# Substitutions in a minibinder against a PadR family regulator

The binder covered a surface formed by two helices, a strand and adjoining loops of a PadR family transcriptional regulator from Bacillota.

Target sequence: MGGKSRGPLTEPMFYVLMSFLKRDMCGTEITEFVERRTGGRVRLGPGTLYTLLGKFQDEKLIEETEVDGRKRTYHLTSKGRSVYQEELDRLRQCVQDADEEELP

Starting minibinder, 76 residues: SNILYEFLDQYISNPEAAIFVENLGDKADKAGSLGETIQAVRDQLAELDQNPDFIKKIPDYYNGLKAVLKKLEAEQ

A model of the two together, with the target as the first chain:
């Protein structure tokens, strides 16, 4: 059980990390996943995605694995998976708290 | 035409442009007309215009893409 919780993720950050849970991803695959998963509520332009992926690389949450033509593929590290899981757990607690408050 | 793809291929190895190259290449692949390709280029230029920090990191890509847009519009 390592370091301190980093605090809440923004919604785009959460969905970008989620996009990696089943496989490595390139930029266009991330954009398509996030749009599909959210029904279009969250859309990522290349500038926003560049900034998020750069931040995640700097924090070692993802790492580049390969380049194939115009596509760069990234891998979610064990640290990145932990950051995702902490946010998921936080959101689950928020929902549980709200459900309990709404009980008669 | 091949003008856009030849331009994008010049930047395949540029890590700072890579996300933009991938995005525009994918949109161009899916475009059903020259007009859709032109709109995809216009859309990316509009995003770059709103973010001068990106322009400072990839100025040759930005200026080259503007030149590509003019050539594509001339084909329209």
């Amino acid at each position: 059980m390592g370091g301190k919780s980093r605090g809440p993720l923004t919604e785009p950050m959460f969905y970008v990390l989620m996009s990696f849970l089943k496989r490595d991803m390139c930029g266009t695959e991330i954009t398509e996943f996030v749009e599909r998963r959210t029904g279009g509520r969250v859309r990522l332009g290349p500038g926003t995605l560049y900034t998020l992926l750069g931040k995640f690389q700097d924090e070692k949450l993802i790492e580049e694995t390969e380049v194939d033509g115009r596509k760069r593929t990234y891998h979610l590290t064990s640290k990145g998976r932990s950051v995702y899981q902490e946010e998921l757990d936080r959101l689950r607690q928020c929902v549980q708290d709200a459900d309990e408050e709404e009980l008669p | 035409s091949n003008i856009l793809y030849e331009f994008l291929d010049q930047y395949i190895s540029n890590p700072e442009a890579a996300i933009f190259v991938e995005n525009l290449g994918d949109k161009a692949d899916k475009a059903g007309s020259l007009g859709e390709t032109i709109q995809a280029v216009r859309d990316q230029l509009a995003e770059l215009d709103q973010n001068p920090d990106f322009i400072k990191k990839i100025p040759d890509y930005y200026n080259g893409l503007k030149a590509v847009l003019k050539k594509l519009e001339a084909e329209q």

Nothing was measured in the laboratory; all structures and outcomes were computed. Each mutant was made from, and compared with, the running best, initially the starting design. Residues belong to the binder unless assigned to the target.

## Helix 2 and the preceding loop

Carrying lysine in place of Asp26, the binder was predicted to bind far worse. Asp26, in helix 2, had rested on target Thr28 near target Glu32. Lysine might have relieved the repulsion between the two acids, but the mutant could not be placed reliably, leaving the loss unexplained.

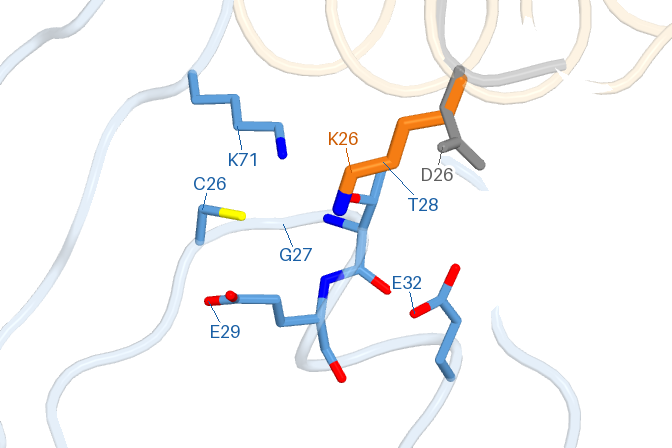
Lysine (orange) in place of Asp26 (gray), overlaid on the earlier pose, with target residues including Thr28 and Glu32 in blue. Only one of the repeated predictions is pictured each time, with dashes for its possible hydrogen bonds; only those that persist from model to model count as bonds in the text.

With aspartate in place of Glu16 and proline in place of Asp26, predicted binding moved sharply downward. Loop residue Glu16 had only grazed target Tyr50. No dependable complex emerged; proline may have disrupted helix 2, although its effect was not isolated.

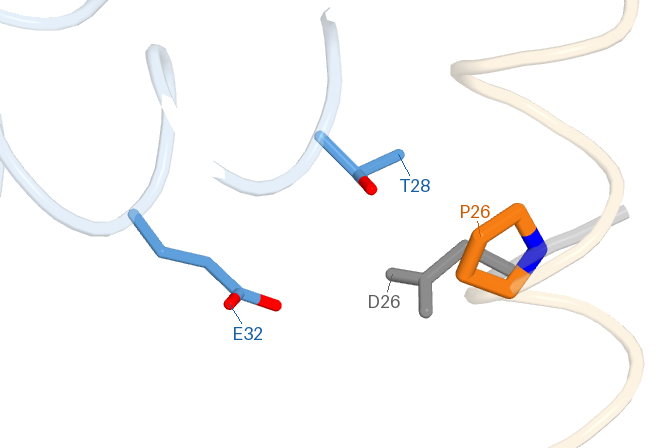
Proline in place of Asp26, overlaid on the earlier pose beside target Thr28 and Glu32.

## Helix 3 and other contact sites

Tyrosine in place of Ile12, with threonine in place of Glu47, made the modelled interaction weaker. Loop residue Ile12 had lain against target Gly69 and Arg70, while Glu47 in helix 3 had touched target Pro46 and hydrogen-bonded to the backbone of target Gly47. The new contacts were uncertain, and either substitution could have been responsible.

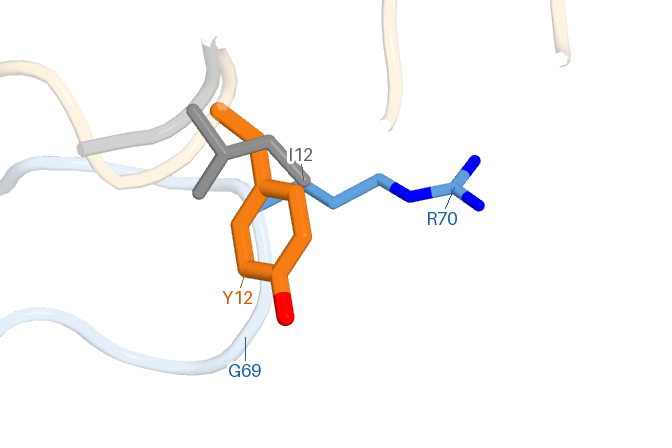
Tyrosine in place of Ile12, beside target Gly69 and Arg70.

The mutant with aspartate in place of Glu47 was predicted to bind far better and became the running best. Aspartate kept both the contact with target Pro46 and the hydrogen bond to target Gly47. Elsewhere, Glu16 gained a hydrogen bond to target Tyr50, while Phe54 and Lys57 eased away from target Gly47 and Tyr50, respectively. Being one methylene shorter, aspartate may have made the same backbone bond with less flexibility to give up.

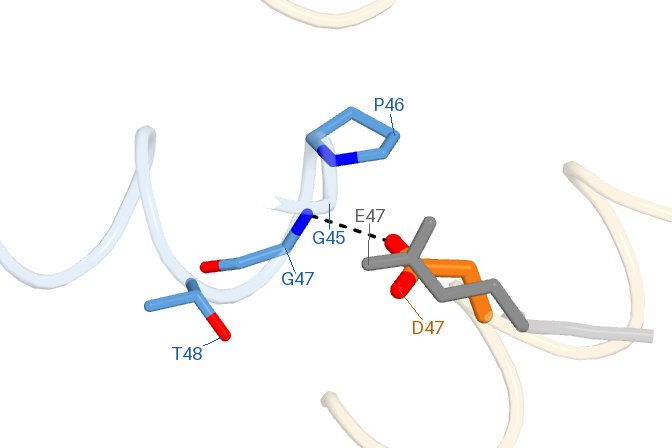
Aspartate in place of Glu47, beside target Pro46 and Gly47.

The next mutant had glutamate in place of Asp9 and phenylalanine in place of Glu22. Its predicted affinity was greatly lowered. Asp9 in helix 1 had only brushed target Arg70, whereas Glu22 in helix 2 had hydrogen-bonded to the backbone of target Gly27 and Thr28 and to that threonine's side chain. Phenylalanine cannot make those bonds, a plausible cause, though the mutant's placement was unresolved.

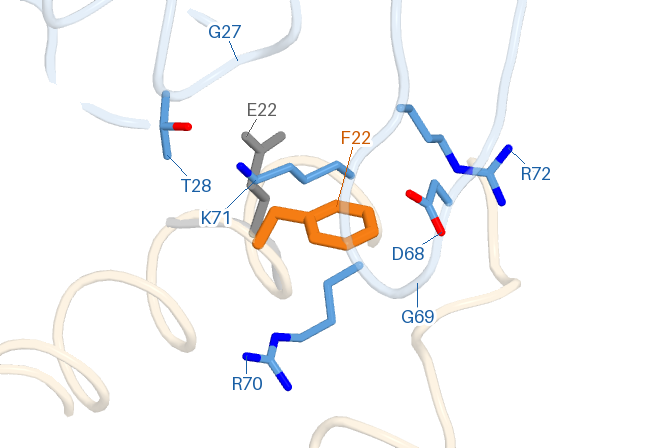
Phenylalanine in place of Glu22, overlaid on the earlier pose near target Gly27, Thr28 and Lys71.

Carrying glutamine in place of Pro15 and valine in place of Asp47, the binder was severely impaired in predicted binding. Loop position 15 stayed marginal. Valine only skimmed target Gly47, and the missing hydrogen bond probably outweighed new contacts from Leu8 to target Arg70 and Phe54 to target Gly47.

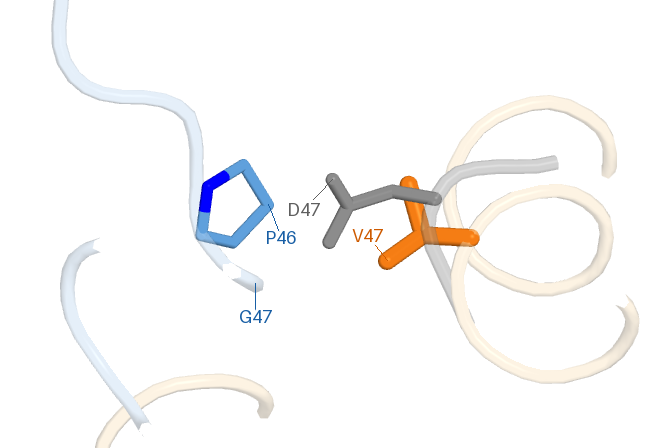
Valine in place of Asp47, beside target Pro46 and Gly47.

## Helices 2 and 4 and the flanking loops

For methionine in place of Asn23 with histidine in place of Asn51, the predicted direction of binding was downward. Methionine kept helix 2 against target Pro46 and added target Thr31, and histidine firmed up a faint loop contact with target Gly47. Target Arg70 gained Glu22 as a neighbour but lost Tyr5. These contacts did not readily explain the decline.

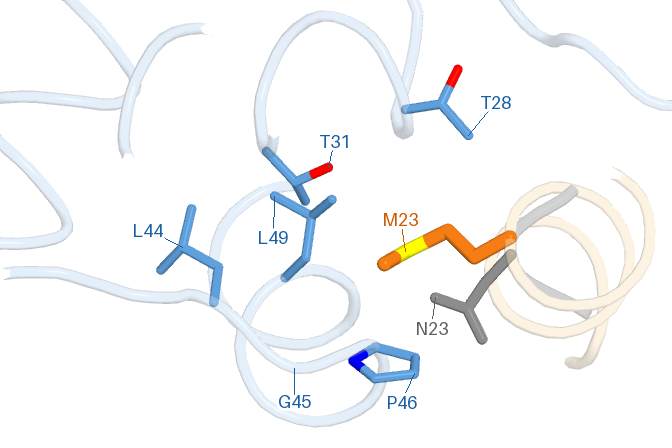
Methionine in place of Asn23, near target Thr31 and Pro46.

Relative to the running best, tryptophan in place of Phe20 with lysine in place of Asp26 made the computed interaction much weaker. Phe20 had covered target Pro46, Gly47 and Tyr50, and the mutant had no trustworthy bound arrangement. The larger ring may have fitted poorly, but the lysine had already been damaging alone.

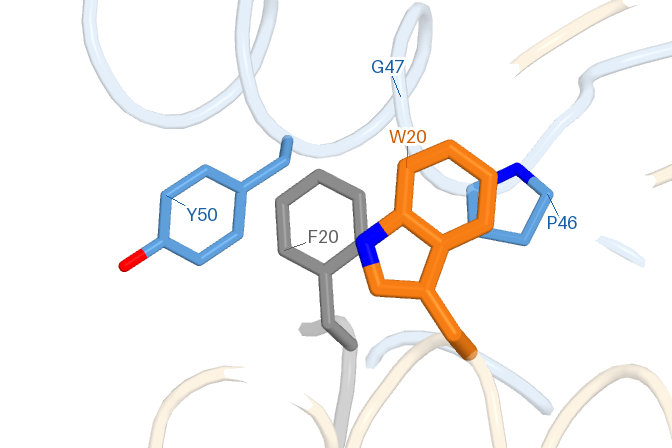
Tryptophan in place of Phe20, beside target Pro46, Gly47 and Tyr50.

The mutant with glutamate in place of Asp9 and isoleucine in place of Phe54 was predicted to bind better, and both substitutions were carried forward. In helix 4, phenylalanine had rested on target Tyr50 alone, whereas isoleucine also reached target Gly47. Glu9 made no lasting contact, Tyr5 left target Arg70, and Ile19 left target Leu53. The branched side chain may have suited the surface around the glycine, but neither substitution was tested alone.

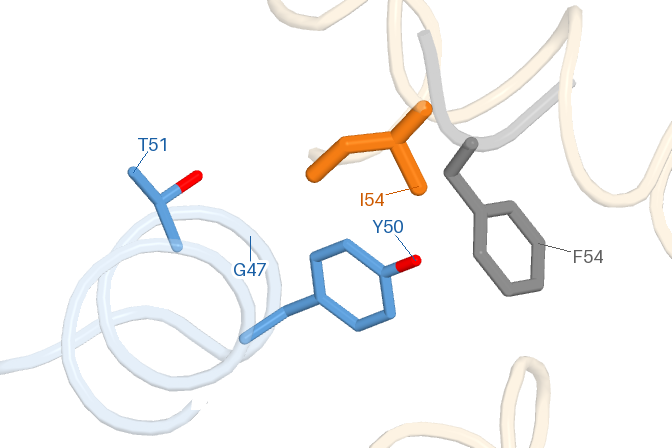
Isoleucine in place of Phe54, beside target Gly47, Tyr50 and Thr51.

Arginine in place of Asn14 was paired with glutamate in place of Pro15. Expected affinity fell steeply. Both original loop residues had lightly touched target Arg72, and the new contacts could not be established. Repulsion between arginines or loss of proline's rigidity could have contributed.

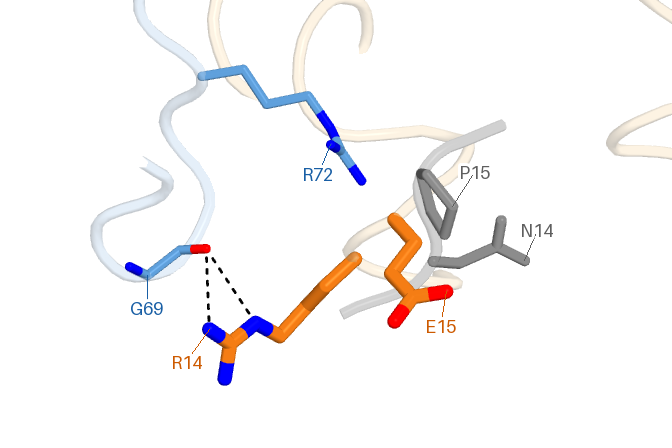
Arginine in place of Asn14 and glutamate in place of Pro15, near target Gly69 and Arg72.

Carrying only histidine in place of Asn51, the binder was about unchanged in predicted binding, and the substitution was not kept. Closer contact with target Gly47 brought no evident benefit. This suggested that Met23 had caused the decline of the earlier pair, although the background differed.

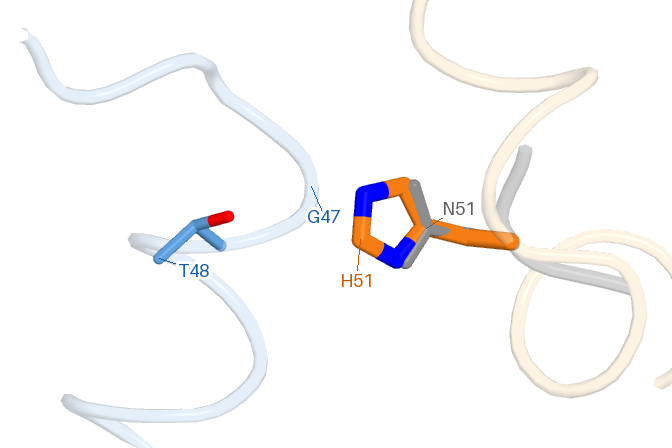
Histidine in place of Asn51, beside target Gly47 and Thr48.

With aspartate in place of Val21 and arginine in place of Asp26, computed binding dropped sharply. The original residues had leaned on target Arg70 and Thr28, respectively. Although the new charges were complementary to target Arg70 and Glu32, no reliable complex formed in the prediction. The original packing may have mattered more than charge pairing.

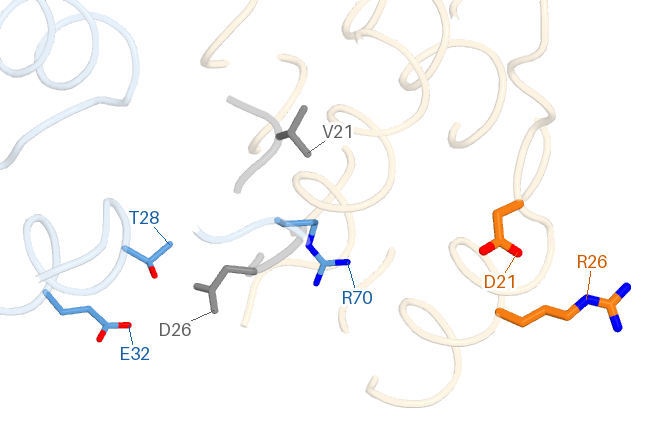
Aspartate in place of Val21 and arginine in place of Asp26, overlaid on the earlier pose near target Thr28, Glu32 and Arg70.

Leucine in place of Phe20, with alanine in place of Lys57, made the predicted interaction far weaker. Leucine retained target Pro46 but lost target Gly47 and Tyr50, while position 57 stayed peripheral. Among other shifts, Ile19 exchanged target Pro46 for target Leu53, and Glu16 gained a backbone hydrogen bond with target Tyr50. Loss of the broad aromatic ring seemed the likelier cause.

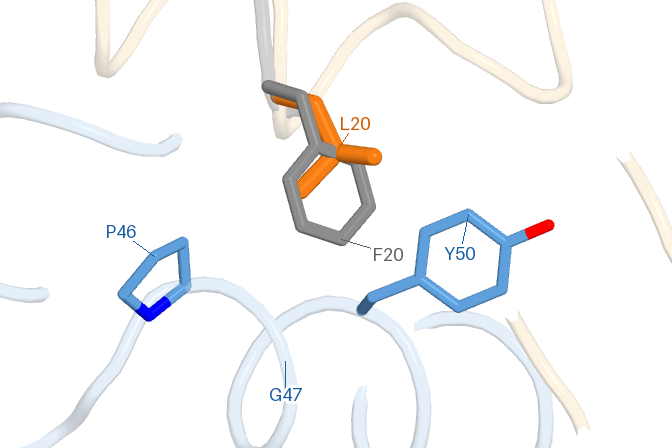
Leucine in place of Phe20, beside target Pro46, Gly47 and Tyr50.

## Polar contacts across the interface

The mutant with aspartate in place of Asn14 and histidine in place of Glu16 was predicted to bind better and became the running best. Position 14 gave up its faint contact with target Arg72. Glu16 had by then only grazed target Tyr50, whereas histidine hydrogen-bonded to it. An imidazole is a suitable partner for a tyrosine hydroxyl, though Asp14 may also have contributed.

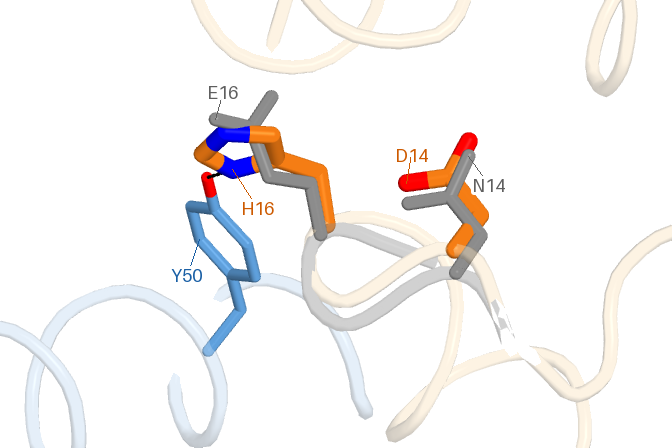
Aspartate in place of Asn14 and histidine in place of Glu16, with target Tyr50.

Another mutant combined methionine in place of His16 with valine in place of Glu22. Its modelled affinity was much lower. Its position on the target was uncertain, but these nonpolar side chains presumably could not replace the hydrogen bonds to target Tyr50, Gly27 and Thr28.

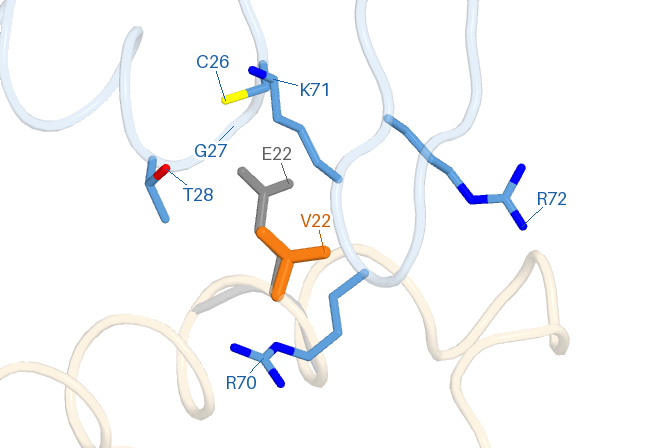
Valine in place of Glu22, overlaid on the earlier pose near target Gly27, Thr28 and Lys71.

Carrying valine in place of His16 and threonine in place of Glu22, the binder was greatly impaired in predicted binding. Valine touched target Tyr50 without a hydrogen bond, and threonine scarcely reached target Thr28. Lys57 gained a hydrogen bond to target Tyr50, but Ala18 lost target Arg72, and target Arg70 lost both Val21 and a salt bridge with Asp29. Threonine, though polar, was probably too short to stand in for glutamate.

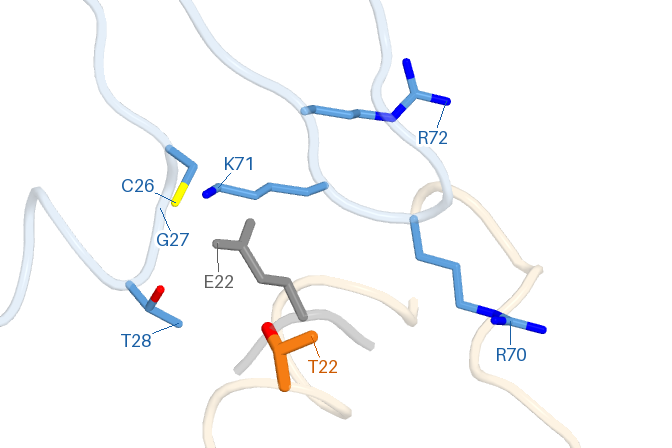
Threonine in place of Glu22, near target Gly27, Thr28 and Arg70.

For leucine in place of Asp47, predicted binding went steeply downward. Leucine still touched target Pro46, but target Gly47 lost both the hydrogen bond and its contact with Ile54. This single substitution suggested that packing at position 47 was insufficient without a hydrogen-bond acceptor.

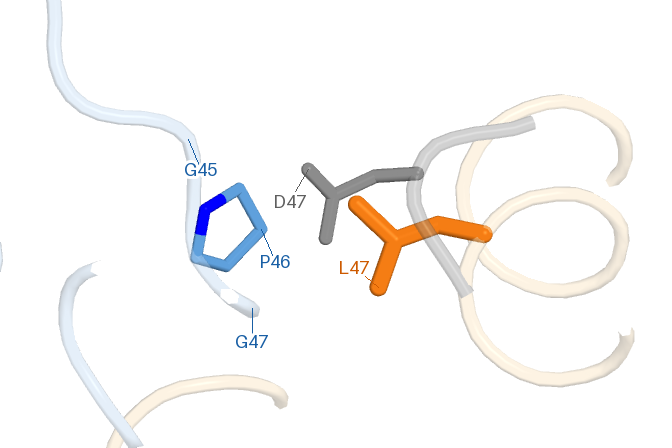
Leucine in place of Asp47, beside target Gly45, Pro46 and Gly47.

## The whole interface

The best design overall carried Glu9, Asp14, His16, Asp47 and Ile54, and was predicted to bind far better than the start, with a confidently modelled interface.

Final sequence: SNILYEFLEQYISDPHAAIFVENLGDKADKAGSLGETIQAVRDQLADLDQNPDIIKKIPDYYNGLKAVLKKLEAEQ

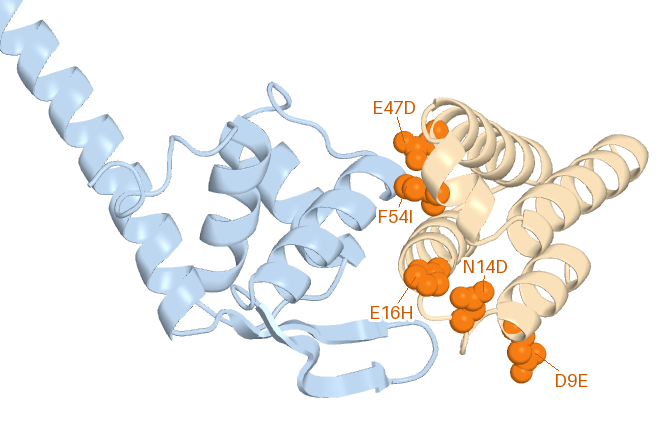
The final complex, with the target pale blue, the binder pale orange and side chains differing from the start as orange spheres.

The predictions favored two carboxylates directed at the target's backbone: a long glutamate at position 22 for target Gly27 and Thr28, and a short aspartate at position 47 for target Gly47. They also favored hydrophobic cover from Ile19, Phe20 and Ile54 over the target patch from Pro46 to Tyr50, with His16 hydrogen-bonding to that tyrosine. Support for Ile54 and His16 came only from paired substitutions. At the other edge, Ile12, Val21 and Asp29 met target Arg70, and Lys30 paired with target Glu32.

Changes to avoid, on these predictions, were nonpolar residues at position 47 and, on paired evidence, replacements of Glu22 or Phe20. Every mutant lacking Asp26 also fared far worse, despite that residue's proximity to target Glu32, so charge matching alone was a poor guide to this surface.